Researcher: The target is a DUF3297 family protein from Limnohabitans, possibly one domain of it: MTDTTRPELPDHLSIDPRSPHFVAAIFEHDIGIRFNGKERADVEEYCISEGWIKVPAGKTVDRKGNPLMLKLKGKVEAFYK

The starting binder is a nanobody, numbered sequentially along its chain: EVQLVESGGGLVQPGGSLRLSCAASGFTFSLYNYAWFRQAPGKEREFVAESRYGRSITYGASVVGRFTMSRDDSKNTVYLQMNSLRAEDTAVYYCAAGSLFSSSGNYAYWGQGTLVTVSS

Co-folded model of the target and the binder:
């Protein structure tokens, strides 16, 4: 039986507290994201129905030096551990 | 430009202390979980410490009570204070990071490591 005190994982979720898609109660729990069948540890936002994740672009920055984000299209699964 | 760079390793006598630093860049520091691992020659990588959002820091059984992990968000830096060092603490120490969506034990980013040698 799953723990009934854990909120249902939403279709769209972000780790950024300034995002309208941030849900603080979810991050009291241990969460994983699987993308195209493989667990990833760099996901900062996902949307299951639209089928994408956002991840840092790595070594790519804009002209101001801010990290660029990549939007990767694919199958997204979110789960509690 | 996502990078984790460890520093502070070196040679120290048994019973001594070292503080390791891990400078992080290329992502928003406060939105990530961090861990320290170590690997001695010929051995499997060993968990040392983990700092997860909203949780107490956890330690490996071999280092609990001797090592203290901390972080300074203003410097984008994670620390490992290592006290009462022993010969068996000799290893390359690695910093690792994963976003708040990472599960424990899964990290996307790793530093190149800093060598700690404990020898008389």

Where does it sit?

Modeller: Mainly through CDR3, it covers the target's hydrophobic Ile15, Phe27, Ile31, Val43 and Tyr46 and the nearby acidic Asp30, Glu39, Asp42 and Glu44. Every structure and binding verdict here comes from computation, with no experimental measurement behind it.

Researcher: Take lysine in place of the binder's Tyr32, in CDR1, with tyrosine in place of Ser99, in CDR3. Does that raise or lower binding?

Modeller: Tyr32 hydrogen-bonds to and lies against target Glu44. Ser99 touches target Asp42 and hydrogen-bonds to the backbone of Ala41 and Val43. The pair lowers predicted binding sharply, leaving no reliable pose. Either mutation could be responsible.

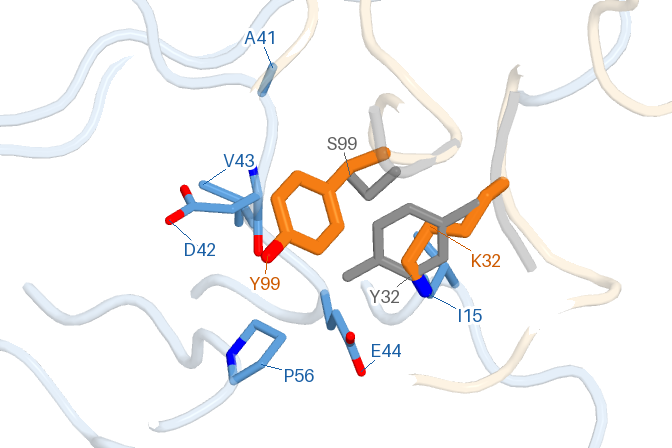
Tyr99 and Lys32 overlaid on the earlier pose near target Asp42 and Glu44, with old side chains gray, new ones orange and target residues blue. Dashes in these pictures mark polar contacts in a single prediction; the text follows the consensus of the predictions, so the two can differ.

Researcher: Is leucine in place of Ser99, alone, likely to gain or lose affinity?

Modeller: It removes the small hydroxyl beside the target's Ala41 to Val43 stretch. It is predicted to lose a great deal, and no convincing complex forms. Leucine probably crowds a close backbone approach.

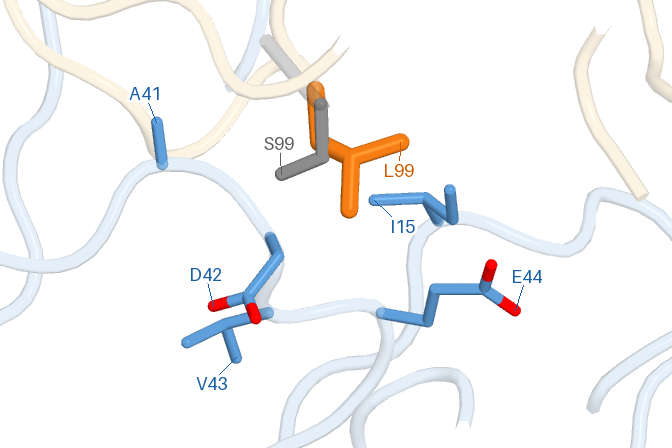
Leucine replacing Ser99, near target Ala41, Asp42 and Val43.

Researcher: Is methionine in place of Ser99 an improvement or a regression?

Modeller: Against the same serine and its backbone bonds, a large predicted regression, again without a dependable pose. Flexibility apparently cannot make up for extra bulk and a missing hydroxyl.

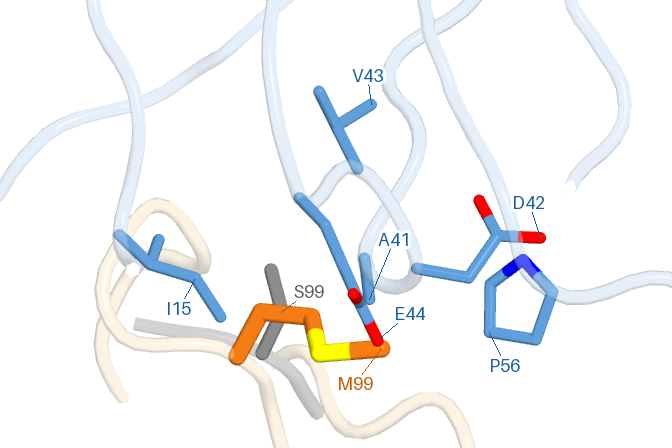
Methionine replacing Ser99, near target Ala41, Asp42 and Val43.

Researcher: What does glycine in place of Arg52, in CDR2, do?

Modeller: Arg52 forms a salt bridge with target Asp30. The mutation lowers predicted binding. Glycine makes no lasting contact, and binder Arg55 loses its hold on target Glu28 and His29, so the bridge may help position the loop.

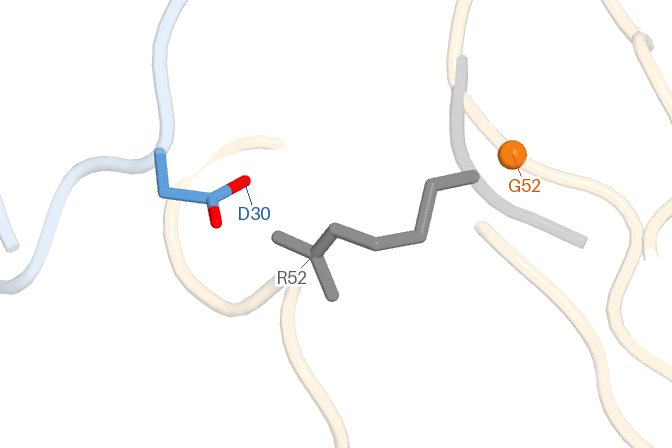
Glycine replacing Arg52, near target Asp30.

Researcher: How about tyrosine in place of the binder's Phe27, with leucine in place of Phe101?

Modeller: That CDR1 phenylalanine only grazes target Glu44, Pro56 and Pro67, while Phe101, in CDR3, lies among the target's Leu13, Ile15, Phe27, Ile33, Val43 and Tyr46. A large affinity gain is predicted, making this the current lead. Tyr27 just brushes target Pro67. Leu101 keeps most of the hydrophobic contacts, dropping Leu13 and adding Ile31. It may fit the hollow better, though the two mutations share the credit.

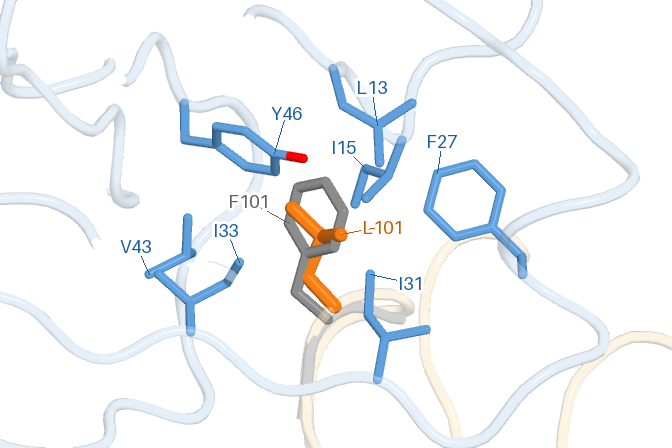
Leucine replacing Phe101, among target Ile15, Phe27, Ile31, Val43 and Tyr46.

Researcher: And phenylalanine in place of Ser103, in CDR3?

Modeller: Ser103 pairs its backbone with target Ile31, hydrogen-bonds to Glu39 and touches Lys81. The model shows an improvement, so Phe103 joins Tyr27 and Leu101 in the current lead. The backbone bond stays, and the ring spreads over target Asp30, Ile31, Gly32, Glu39 and Lys81. Binder Ser102 gains a backbone bond to target Ile31, and Arg55 a salt bridge to Asp30. The added coverage seems to outweigh the lost hydroxyl.

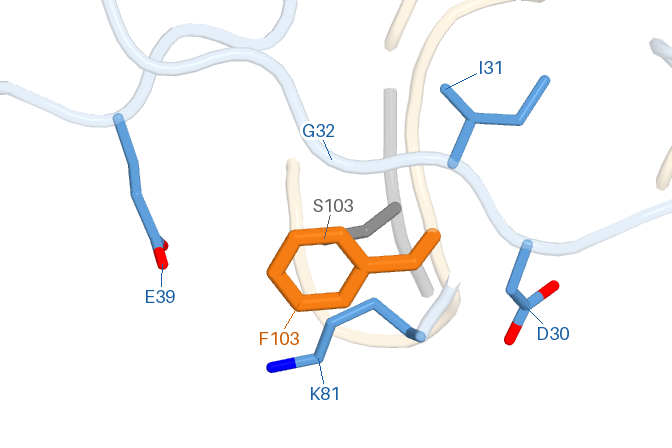
Phenylalanine replacing Ser103, beside target Ile31, Gly32, Glu39 and Lys81.

Researcher: What happens with lysine in place of Tyr32 and arginine in place of Ser104?

Modeller: Tyr32 rests on target Glu44, and the backbone of Ser104, in CDR3, bonds to target Asp30. Predicted binding drops below the current lead. Lys32 makes a salt bridge with Glu44, but Arg104 hardly reaches Asp30, and binder Leu31 leaves target Ile15. Complementary charge evidently isn't enough for this pair.

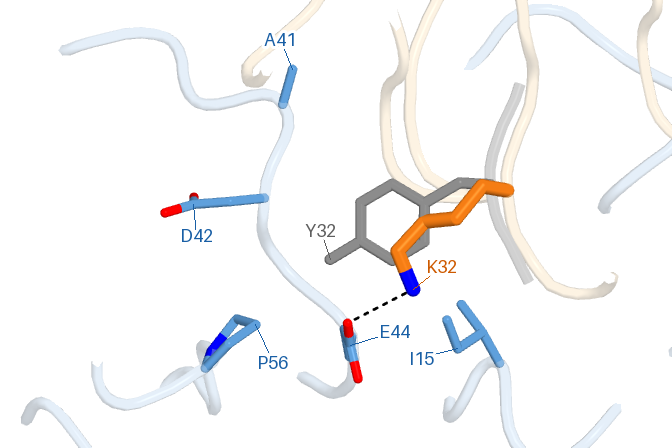
Lysine replacing Tyr32, near target Asp42, Glu44 and Pro56.

Researcher: Would arginine in place of Leu101 gain or lose affinity?

Modeller: Leu101 now nestles among target Ile15, Phe27, Ile31, Val43 and Tyr46. A heavy loss is expected, with no credible pose. A long, charged side chain probably cannot settle in that greasy hollow.

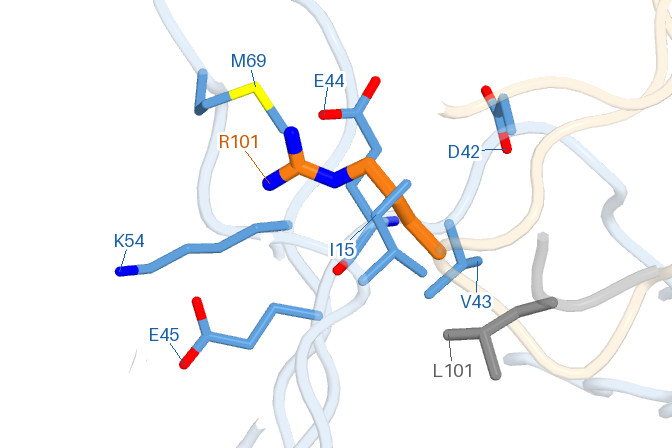
Arginine replacing Leu101, overlaid on the earlier pose near target Ile15, Val43 and Glu44.

Researcher: How does aspartate in place of the binder's Leu31, with glycine in place of Phe103, compare?

Modeller: Leu31, in CDR1, touches target Ile15 and Pro17, and Phe103 covers the surface around target Gly32. This is a large predicted regression. Asp31 retains only Ile15, Gly103 keeps just its backbone bond, and Ser102 loses its own. Both mutations strip away hydrophobic contact, so both may contribute.

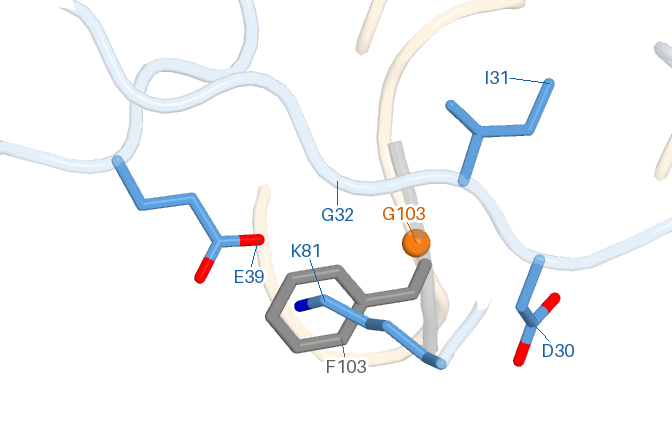
Glycine replacing Phe103, near target Ile31, Gly32 and Lys81.

Researcher: And valine in place of Tyr32, with isoleucine in place of Ser99?

Modeller: The originals hydrogen-bond to target Glu44 and the Val43 backbone, respectively. The pair greatly lowers predicted binding, and the complex has no trustworthy arrangement. Neither new side chain can hydrogen-bond, and earlier mutants suggest that bulk at 99 could suffice to explain this.

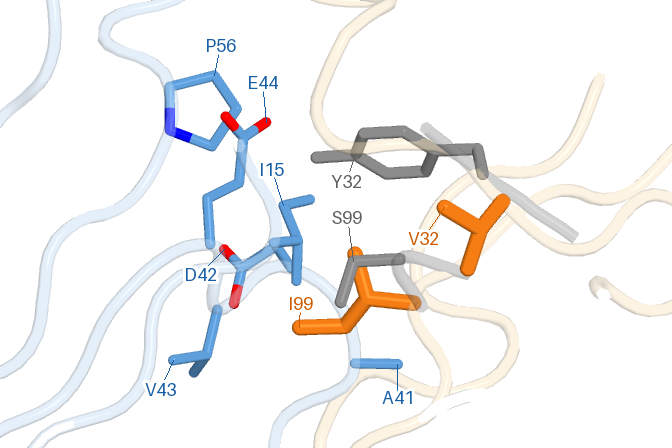
Ile99 and Val32 overlaid on the earlier pose near target Asp42, Val43 and Glu44.

Researcher: What about aspartate in place of Asn106, in CDR3?

Modeller: In the current lead, Asn106 leans on target Ala41. The mutant is predicted to lose much affinity. Asp106 brings a negative charge close to target Glu39, and binder Phe103 loses its Glu39 contact and its backbone bond to Ile31. Repulsion plausibly unsettles the loop.

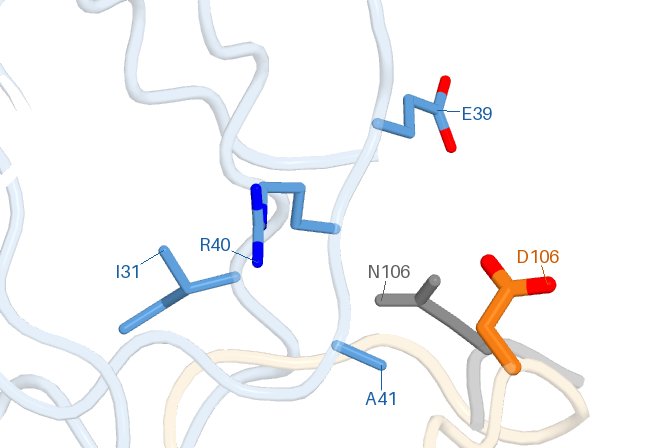
Aspartate replacing Asn106, near target Glu39, Arg40 and Ala41.

Researcher: Is arginine in place of Tyr27, with tyrosine in place of Phe103, an improvement or a regression?

Modeller: Tyr27 skims target Glu44, Pro56 and Pro67, while Phe103 lies across target Asp30 to Gly32, Glu39 and Lys81. Neither: it is modelled on par, and the current lead stays. Arg27 bridges to Glu44 and meets both prolines, and Tyr103 keeps the ring contacts while bonding to Glu39. The cost of shedding water may offset these new polar bonds.

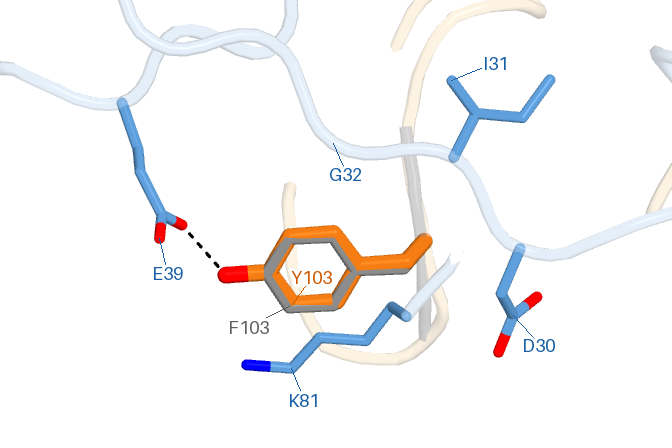
Tyrosine replacing Phe103, beside target Ile31, Glu39 and Lys81.

Researcher: Consider arginine in place of Tyr32, with phenylalanine in place of Leu101.

Modeller: Tyr32 holds target Glu44, and Leu101 fills the hydrophobic hollow. The pair lowers predicted binding substantially. Arg32 forms a salt bridge with Glu44, and Phe101 additionally reaches target Leu13, Ile33 and Glu44, but binder Leu31, Tyr53 and Ser102 each lose a contact. The new residues may displace their neighbours, though their effects cannot be separated.

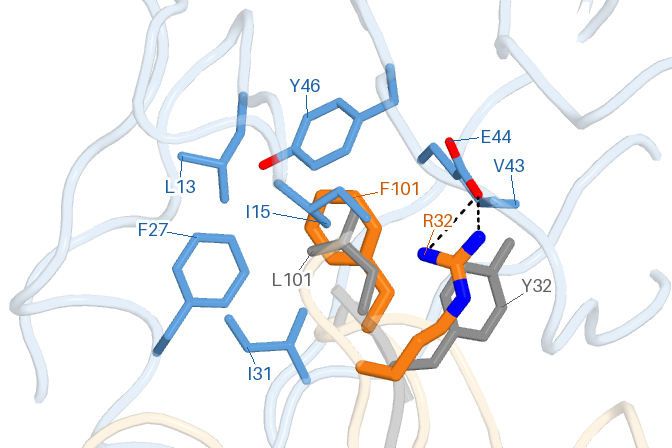
Phe101 and Arg32 replacing leucine and tyrosine, near target Ile15, Glu44 and Tyr46.

Researcher: Does phenylalanine in place of Leu100, in CDR3, gain or lose affinity?

Modeller: Leu100 sits against the target's Ile15 and Phe27. Likely neither; predicted affinity holds, and leucine is retained. The ring touches the same two residues, suggesting room for either hydrophobic shape.

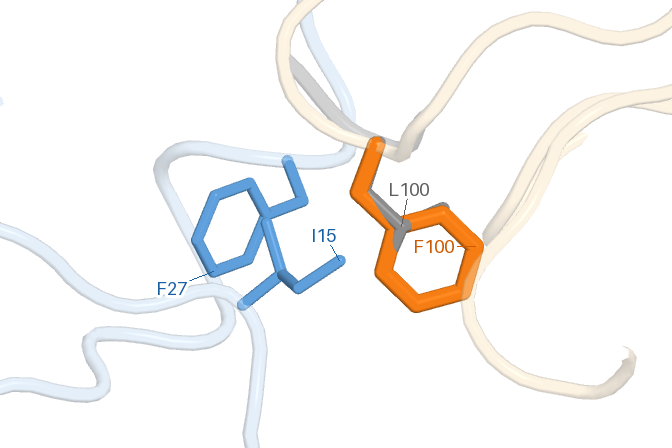
Phenylalanine replacing Leu100, beside target Ile15 and Phe27.

Researcher: How does proline in place of Phe103 fare?

Modeller: Phe103 provides both ring packing and a backbone bond to target Ile31. Proline is a predicted regression. It still touches target Asp30, Ile31 and Lys81, but the backbone bonds from binder positions 102 and 103 disappear. Its missing amide hydrogen and smaller surface are likely causes.

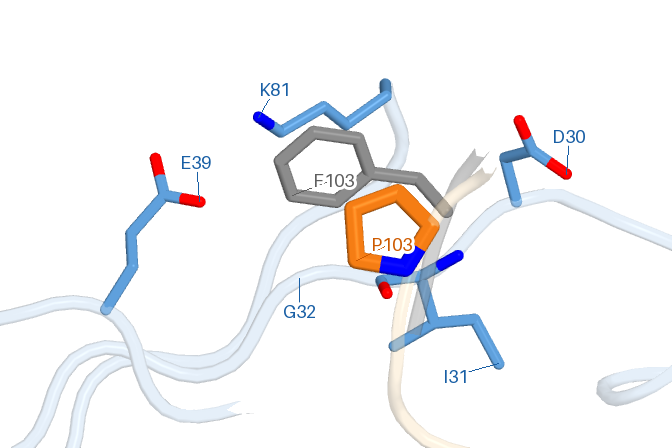
Proline replacing Phe103, near target Asp30, Ile31 and Lys81.

Researcher: What do leucine in place of Tyr32 and threonine in place of Ser102 do?

Modeller: Tyr32 bonds to target Glu44, and Ser102, in CDR3, pairs with target Ile31 and touches Ala41. Together they lower computed binding steeply. Leu32 finds no stable partner, although binder Tyr27 takes up Glu44. Thr102 keeps the backbone bond but leaves Ala41. Losing Tyr32 may be the larger cost, but threonine's share is unknown.

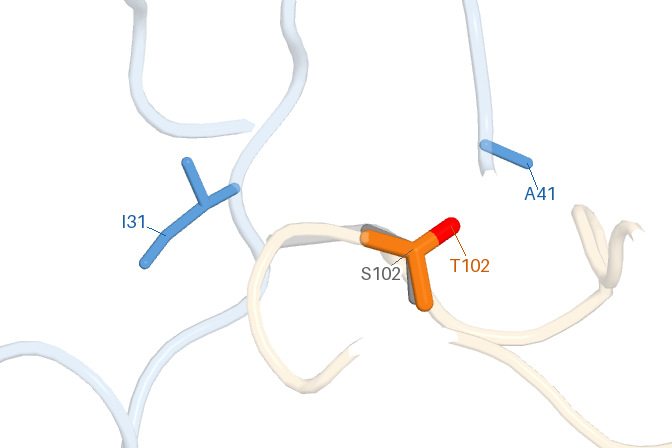
Threonine replacing Ser102, near target Ile31 and Ala41.

Researcher: And leucine in place of Gly98, in CDR3?

Modeller: Gly98 only brushes target Ala41. A large loss of affinity is predicted, with no well-defined pose. That faint contact doesn't explain it; perhaps the loop needs glycine's small size or backbone freedom.

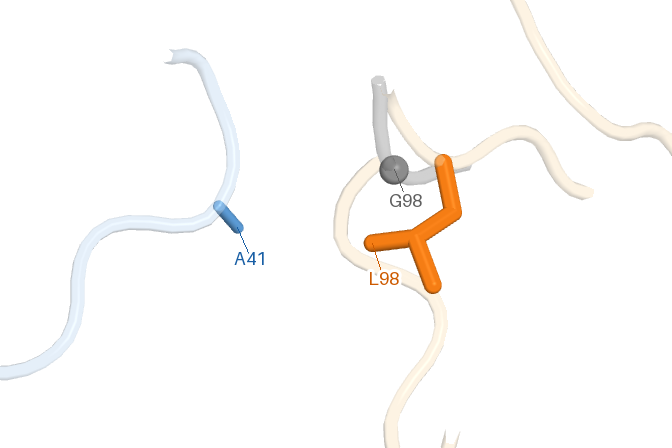
Leucine replacing Gly98, near target Ala41.

Researcher: Is serine in place of Tyr32, alone, an improvement or a regression?

Modeller: Tyr32 offers target Glu44 both a hydroxyl and a ring. Serine is a large predicted regression. It makes no consistent contact, the pose shifts, and binder Ser99 and Phe103 lose backbone bonds to target Ala41 and Ile31. Tyrosine's reach and bulk seem to brace the wider interface.

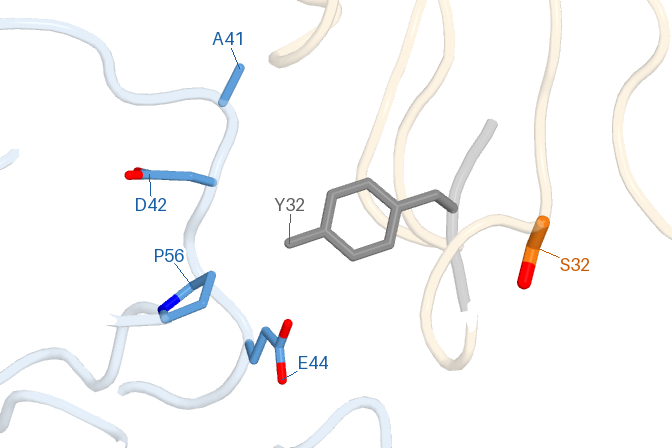
Serine replacing Tyr32, near target Asp42, Glu44 and Pro56.

Researcher: What does aspartate in place of Leu101 do?

Modeller: Leu101 is enclosed by target Ile15, Phe27, Ile31, Val43 and Tyr46. Aspartate lowers predicted binding drastically, and no secure pose emerges. Taken with arginine, this suggests the hollow rejects either charge.

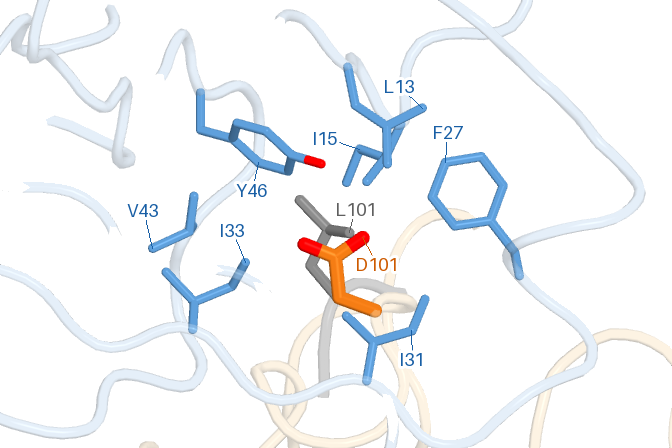
Aspartate replacing Leu101, overlaid on the earlier pose among target Ile15, Phe27, Val43 and Tyr46.

Researcher: Which design is best overall?

Modeller: The one carrying Tyr27, Leu101 and Phe103, with a confidently modelled interface and far better predicted binding than the start: EVQLVESGGGLVQPGGSLRLSCAASGYTFSLYNYAWFRQAPGKEREFVAESRYGRSITYGASVVGRFTMSRDDSKNTVYLQMNSLRAEDTAVYYCAAGSLLSFSGNYAYWGQGTLVTVSS

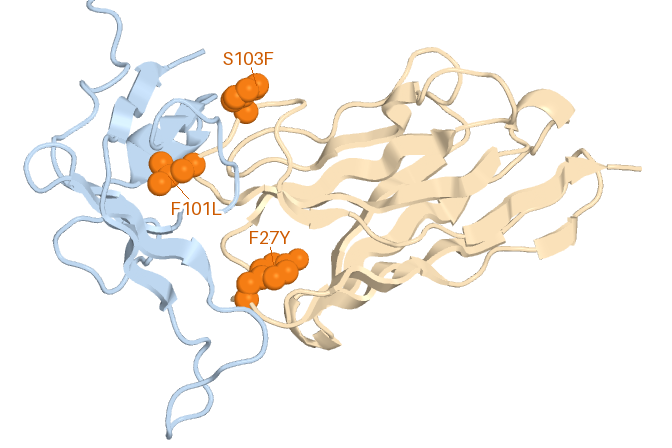
The final complex, with the target pale blue, the binder pale orange and the changed side chains as orange spheres.

Researcher: So what does this target want from a binder?

Modeller: The predictions favor a CDR3 that combines hydrophobic packing with backbone pairing. Binder position 101 wants an uncharged, hydrophobic side chain, with leucine in the best design, while 100 accepts leucine or phenylalanine. Position 103 favors an aromatic ring, with the backbone at 102 and 103 free to bond to target Ile31. Gly98 and Ser99 are best kept small, with serine bonding to the target's Ala41 and Val43 backbone. Outside CDR3, they favor Tyr32 against target Glu44 and Arg52 against target Asp30.

They disfavor bulk at binder positions 98 and 99, charge at 101, proline at 103 and an acid at 106, beside target Glu39. Although the site is rich in acids, no mutant that adds a positive charge improves predicted binding.